A tyrosine on a loop of the target, a DUF1684 domain-containing protein from Polaribacter, lies against an isoleucine and two arginines of the nanobody we start with.

Target sequence: MVNAKLTKTENAPIFEMATTTDRKPLYKEYGILEFNIKGTNCTLTIYQSQAEAEDEKYKNYLFLPFTDDTSGEDSYGGGRYMDVFTTDEKPNGTIELNFNNTYNPYCAYNEKYSCPLTPRKNHLDIEIKAGVKVFKKH

Starting nanobody: EVQLVESGGGLVQTGDSLRLSCAASGSTKPFPNMAWFRQAPGKQRELVARVIGDVPPQYADFAKVRFTISRDTAKQTVYLQMSSLRPEDTAVYYCAVRDDFRAYWGQGTQVTVSS

Backbone model:
């Protein structure tokens, strides 16, 4: 687990997130996560799906795609995803990230599915060895 | 449109078993990503187990031995078999499913394990 500082992004524009297909789901930048792993300062942008934001039941759900130095080696080359909840934010403006709870995009298992592409800026220049490994079908 | 209905929670004693069920309706396609999360009082919501496609399930460390996730694709239903329950397993258990665009979450079912 990693404790991250969350700085929320005010007035973020809605944008079309690229996917592995023609579909362009609508997202908004929610904020920026800053954390440290093994002495390395890391930054990830966290996003909010606008389909979820429009629904009172789901407005607290955030989407965190990332790649790291294991992507394309020990983990899926397109990166991994983490679901994060705004209700887990602490009063001091931090949130815990558990990389053991990451999961593969479904298109890692079946290429006909449509998956958000991890933004280039959401790359970590370290190896995140926790979490799901690359899947290979023989 | 998509509805998730959890069931099977309740008050049990230490050492008991429970089976949670979550039925998804309102979609014409199966959900490839199905999961159970839990949230104990004062704690962050945490993954219990997840199944994606046909690969072996993902489990949290606390769940690896005592809990089993399974699903019935024909019924669009995911299950969590919980064995050897302990007081620290007391939580609201949430079902989650994901399609290509978003996640859907259930309202949760309370599991309370007494001494």
């Amino acid at each position: 687990m990693v404790n991250a500082k969350l700085t929320k992004t005010e007035n973020a524009p809605i944008f079309e997130m690229a996917t592995t297909t023609d579909r362009k789901p609508l997202y908004k930048e929610y904020g920026i996560l800053e954390f440290n792993i093994k002495g390395t300062n890391c930054t990830l942008t966290i996003y909010q799906s606008q389909a979820e934001a429009e629904d009172e039941k789901y407005k607290n759900y955030l989407f965190l795609p990332f790649t790291d130095d294991t992507s394309g080696e020990d983990s899926y080359g397109g990166g991994r995803y983490m679901d994060v909840f705004t209700t887990d934010e602490k009063p001091n403006g931090t949130i815990e990230l558990n990389f053991n709870n990451t999961y593969n995009p479904y298109c890692a298992y079946n290429e006909k599915y449509s998956c958000p592409l991890t933004p280039r800026k959401n790359h970590l220049d370290i190896e995140i060895k926790a979490g799901v490994k690359v899947f290979k079908k023989h | 449109e998509v509805q998730l209905v959890e069931s099977g929670g309740g008050l049990v004693q230490t050492g008991d078993s429970l089976r949670l069920s979550c039925a998804a309706s309102g979609s014409t396609k199966p959900f490839p990503n199905m999961a159970w999360f839990r949230q104990a009082p004062g704690k962050q919501r945490e993954l219990v187990a997840r199944v994606i496609g046909d690969v072996p399930p993902q489990y949290a460390d606390f769940a690896k031995v005592r809990f089993t996730i399974s699903r019935d694709t024909a019924k669009q239903t995911v299950y969590l078999q919980m064995s050897s329950l302990r007081p620290e397993d007391t939580a609201v258990y949430y079902c989650a499913v994901r399609d290509d665009f978003r996640a859907y979450w259930g309202q949760g079912t309370q599991v309370t394990v007494s001494s």

That tyrosine is the target's Y103. Numbering runs sequentially along each chain, not by an antibody scheme, and the binder's variable loops are CDR1, CDR2 and CDR3. Every structure and every effect on binding here is computed, not measured. Each variant is built on and compared with the best design so far, called the working design.

What is the expected binding outcome of D100F, in the binder's CDR3? Probably diminished binding. The aspartate forms a salt bridge with the target's R23 and rests against its S114. Phenylalanine is bulky and uncharged, so it cannot keep that pairing. This may explain the decline, though the variant cannot be placed reliably on the target.

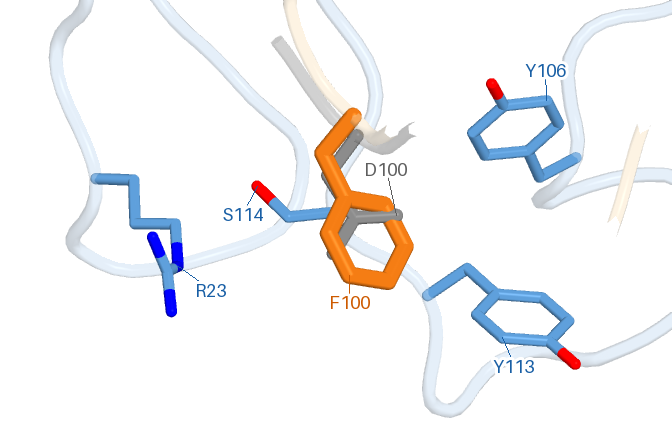
D100F is shown with target R23, Y106, Y113 and S114, with the old side chain gray, the new one orange and target residues blue. Here and below, any dashes link polar atoms that lie close in one sampled model; only those that persist from model to model count as bonds in the text.

If the binder carried D100L instead, would it bind more strongly? No, binding is predicted to weaken, and the bound arrangement is again uncertain. Leucine is smaller than phenylalanine but likewise offers no charge to target R23, suggesting that this spot prefers a polar or acidic group. The starting sequence remains the working design.

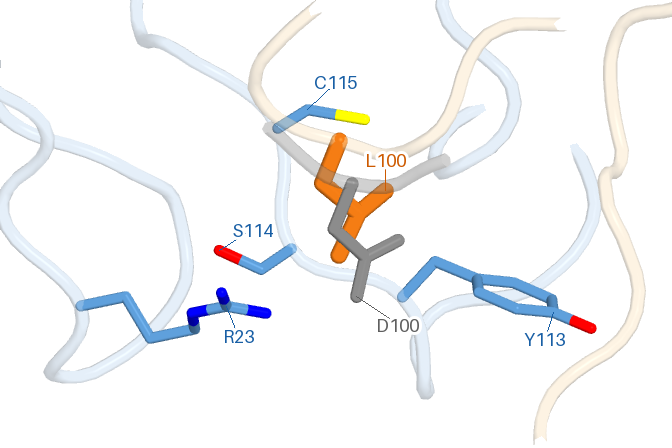
D100L is shown with target R23, Y113, S114 and C115.

If F101T were the only difference from the working design, would binding remain the same? Yes, it is predicted to stay about level. This CDR3 phenylalanine lies against target R23 and P25, whereas threonine only grazes target R23 and Y27. The ring's packing seems to contribute little, but with no gain, F101 stays.

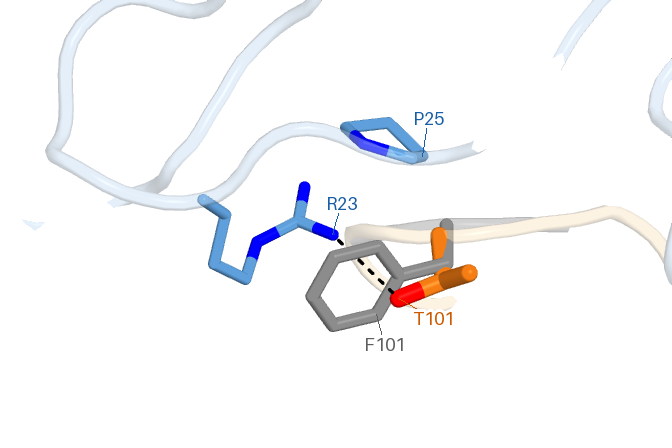
F101T is shown beside target R23 and P25.

Is there any binding benefit from combining N33H in CDR1 with R98K and D100E in CDR3? Yes, a predicted benefit, and this variant becomes the working design. Where the binder's N33 hardly reaches target Y103, histidine packs against both Y103 and Y106 and hydrogen-bonds to the latter. The binder's R98 simply rests on Y103, while lysine hydrogen-bonds to target Y61 and Y103 and forms a salt bridge with target D83.

Glutamate at binder position 100 keeps the negative charge and adds reach. It gives up the salt bridge to target R23, bonding to that residue through its own backbone instead, while lying against target Y113 and hydrogen-bonding to the backbone of S114. Elsewhere, binder R50 gains a hydrogen bond to the backbone of target N101, and binder F101 leaves target P25. The richer polar network plausibly helps, but no single substitution can take the credit.

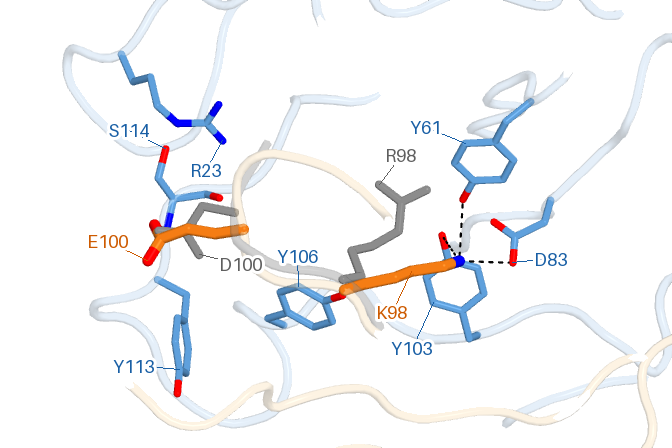
R98K and D100E are shown among target R23, Y61, D83, Y103, Y106, Y113 and S114.

What verdict describes the predicted binding consequence of Q58N? Decline. This CDR2 glutamine hydrogen-bonds to the target's backbone at N100 and T102. Asparagine has the same amide on a chain one carbon shorter and may not reach that loop, although there is no dependable structure to confirm it.

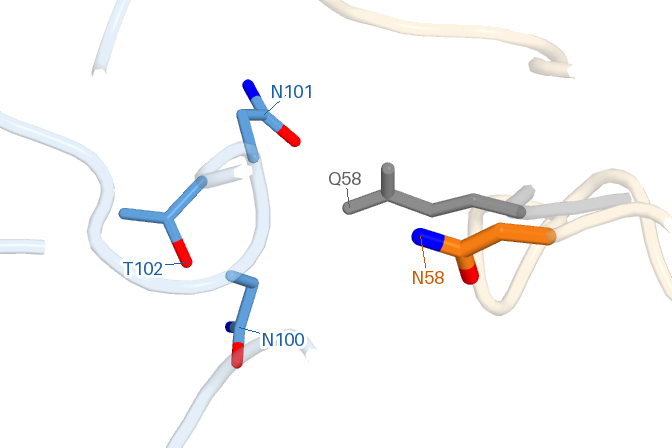
Q58N is shown with target N100, N101 and T102.

What should we expect from Y104D, in CDR3? Probably weaker binding. The binder's tyrosine lies against target Y58, and the aspartate variant has no well-defined placement. A small charged group is likely a poor replacement for a broad surface next to an aromatic ring.

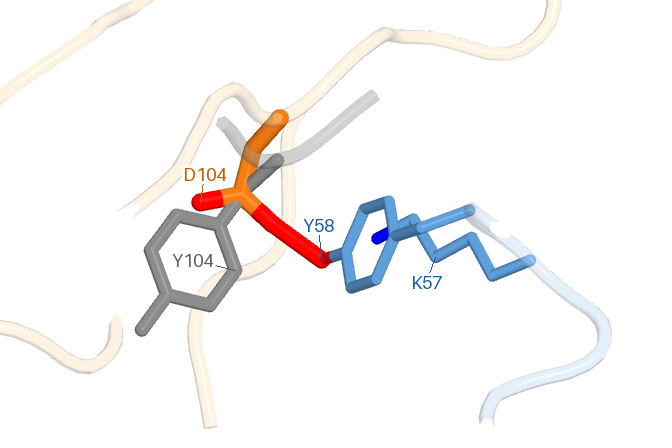
Y104D is shown beside target K57 and Y58.

Would the binder hold on more tightly if it carried F101Y? No, predicted binding stays about the same. Either ring rests against target R23, and the added hydroxyl brings no evident new contact. As with threonine, this CDR3 position appears tolerant, and the working design keeps phenylalanine.

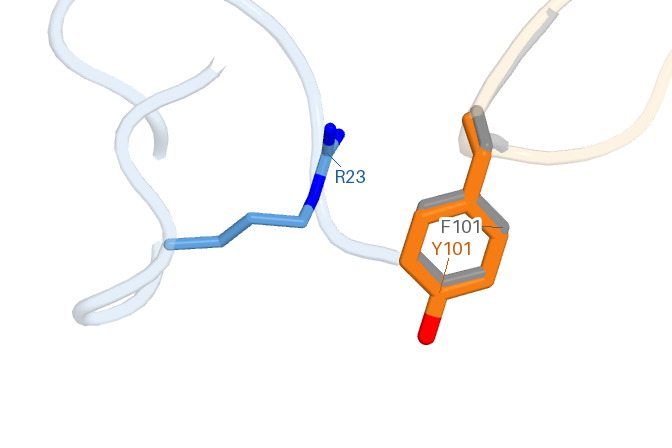
F101Y is shown next to target R23.

If Q58L were the only change, would binding hold steady? No, it is predicted to fall sharply, leaving no trustworthy model of the complex. Leucine's side chain cannot hydrogen-bond to the backbone of target N100 and T102. Since asparagine costs less, a reasonable inference is that this CDR2 position needs both the amide and the length to deliver it.

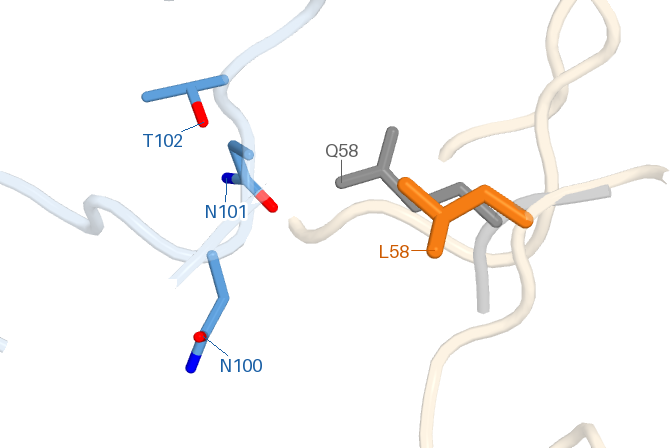
Q58L is shown with target N100, N101 and T102.

Does R50W, in CDR2, bring any binding benefit? None, as it is a predicted liability. In the working design, the arginine pairs with target D83, hydrogen-bonds to the backbone of N101 and lies against Y103. Tryptophan does none of this and merely brushes target Y109.

Binder K98 gains contact with target Y106, but binder I52 loses target Y103, and binder Q58 loses its bonds to the target's backbone. The rigid ring seems to shift the surrounding interface.

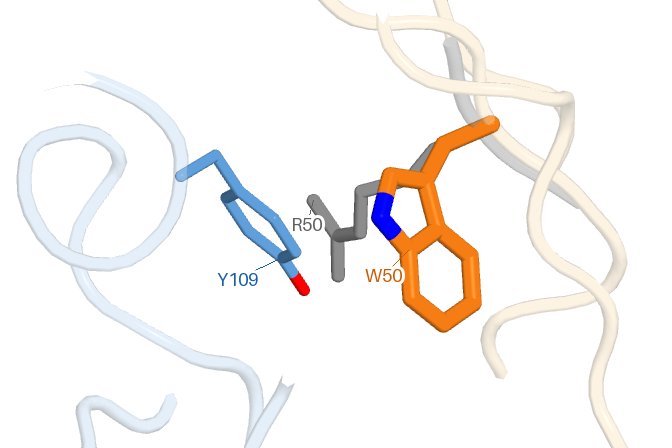
R50W is shown near target Y109, with the old binder laid onto the new pose.

What is the predicted effect of E100A on binding? Decline, and a steep one. Alanine lacks the length to lie along target Y113 and the carboxylate to bond with the backbone of target S114. The variant's placement is unresolved, but the result fits the earlier losses with nonpolar side chains at this CDR3 position.

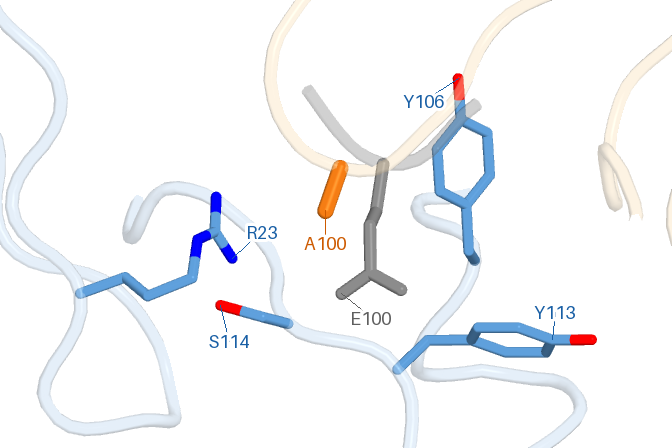
E100A is shown with target R23, Y106, Y113 and S114.

What is the expected outcome of making P32G, R50L and E100Q together, one in each CDR? Probably greatly diminished binding, with no reliable bound structure. Glycine removes the proline ring that touches target Y106. Leucine cannot reproduce arginine's polar links to target D83 and N101, and glutamine removes the charge near target S114. Any of these could contribute, and their effects cannot be separated.

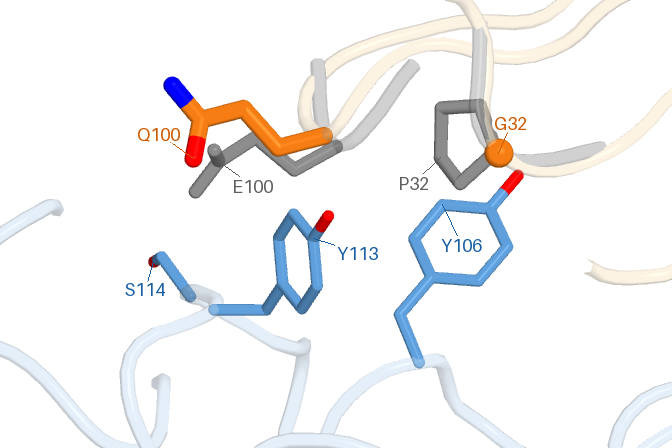
E100Q and P32G are shown with target Y106, Y113 and S114, with the variant laid onto the earlier design's pose.

If CDR3 carried D99E, F101I and R102K, would binding get stronger? No, it is predicted to weaken instead. Beforehand, binder D99 only skims target Y106, and binder F101 rests on target R23. Binder R102 lies against target E52 and Y58 and forms a salt bridge with D55. Each substitution preserves charge or hydrophobicity, so shape may matter, but without a settled structure the contacts do not identify a cause.

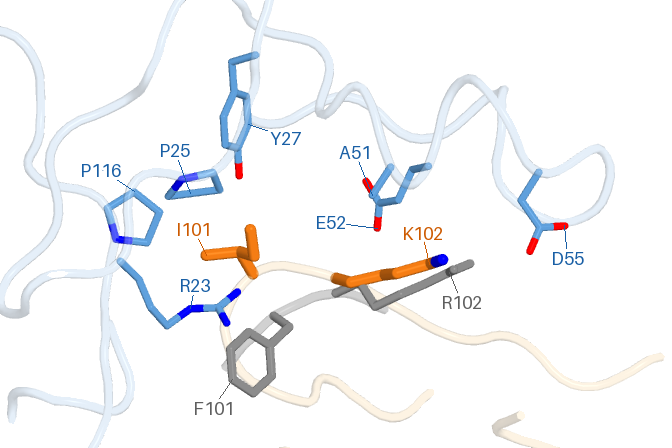
R102K and F101I are shown with target residues including R23, P25, E52 and D55.

Would binding stay the same if P32I, in CDR1, were the only difference? No, it is predicted to increase greatly, and the substitution joins the working design. Proline contacts target Y106, while isoleucine reaches both Y106 and Y113. A branched hydrocarbon spanning these aromatic rings plausibly buries more nonpolar surface.

Some polar contacts disappear: binder R50's salt bridge to target D83, binder K98's hydrogen bond to target Y61, and the bond from binder E100's backbone to target R23. The new packing apparently outweighs them.

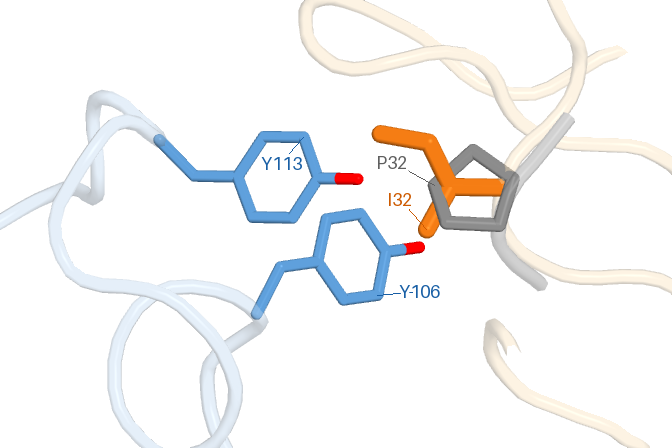
P32I is shown with target Y106 and Y113.

Is anything gained from Y104L, in CDR3? No, it is expected to harm binding, so tyrosine stays. Leucine still lies against target Y58, so the contacts alone do not explain the loss. Taken with the aspartate variant, it suggests that an aromatic ring fits better here.

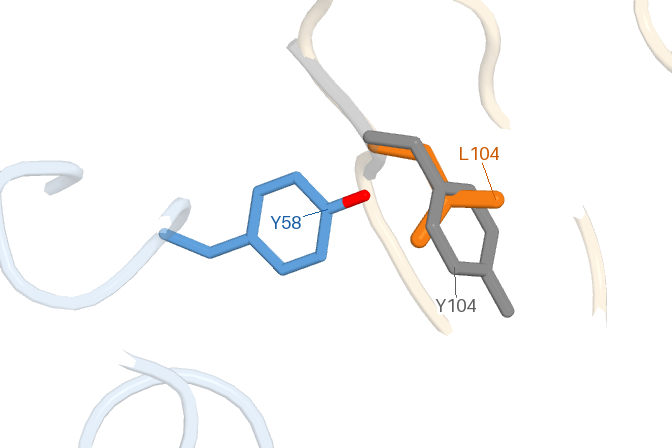
Y104L is shown beside target Y58.

Which word sums up the predicted binding consequence of G53L, in CDR2? Improvement. Glycine makes no consistent contact with the target, whereas leucine settles against its Y109 and Y113. The added side chain probably covers aromatic surface that was going unused, and the substitution is carried forward.

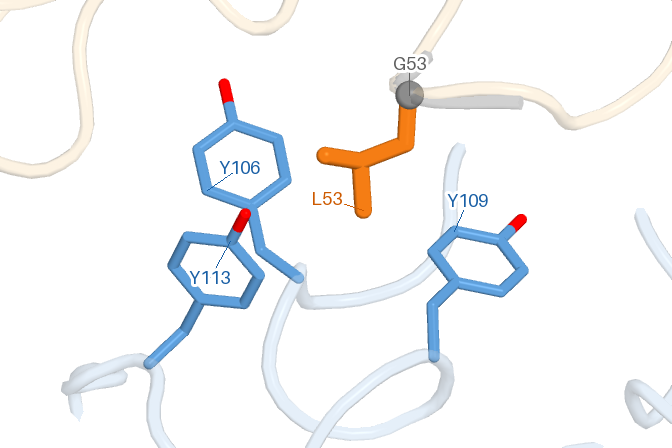
G53L is shown with target Y106, Y109 and Y113.

The best design overall carries P32I, N33H, G53L, R98K and D100E. Its interface is modelled with confidence, and its predicted binding is far better than that of the starting nanobody.

Final sequence: EVQLVESGGGLVQTGDSLRLSCAASGSTKPFIHMAWFRQAPGKQRELVARVILDVPPQYADFAKVRFTISRDTAKQTVYLQMSSLRPEDTAVYYCAVKDEFRAYWGQGTQVTVSS

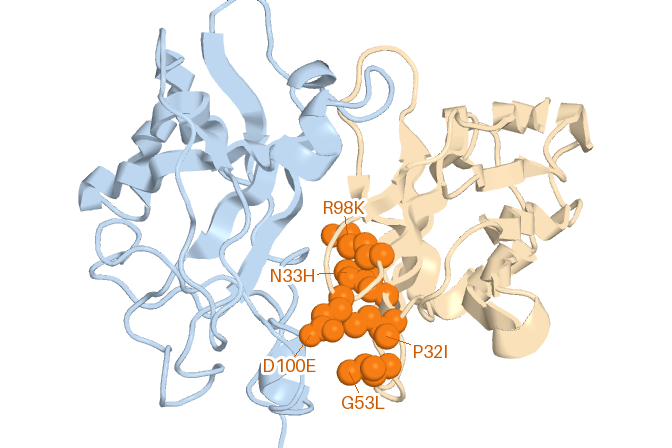
The whole final complex is shown with the target pale blue, the binder pale orange and the side chains that differ from the start as orange spheres.

Against this target, the predictions favor covering the tyrosines Y103, Y106, Y109 and Y113. Aliphatic side chains at binder positions 32 and 53 have the clearest support, since each helps as a single substitution, and they sit alongside the binder's H33, I52 and V55. The binder's aromatic Y104 is preferred against target Y58. Its framework W105 covers target Y58, Y61 and F85, though no variant tests that residue.

Around this packing, the predictions favor polar side chains with enough reach: binder Q58 and R50 for the target's backbone from N100 to T102, and an acid at binder position 100 near target S114. Binder K98 pairs with target D83, but its benefit, like that of H33 and of glutamate over aspartate, is seen only in combination. Binder position 101 tolerates threonine or tyrosine. The changes to avoid, by these predictions, are nonpolar side chains at binder positions 58 and 100, a shorter amide at 58, tryptophan at 50 and loss of the ring at 104.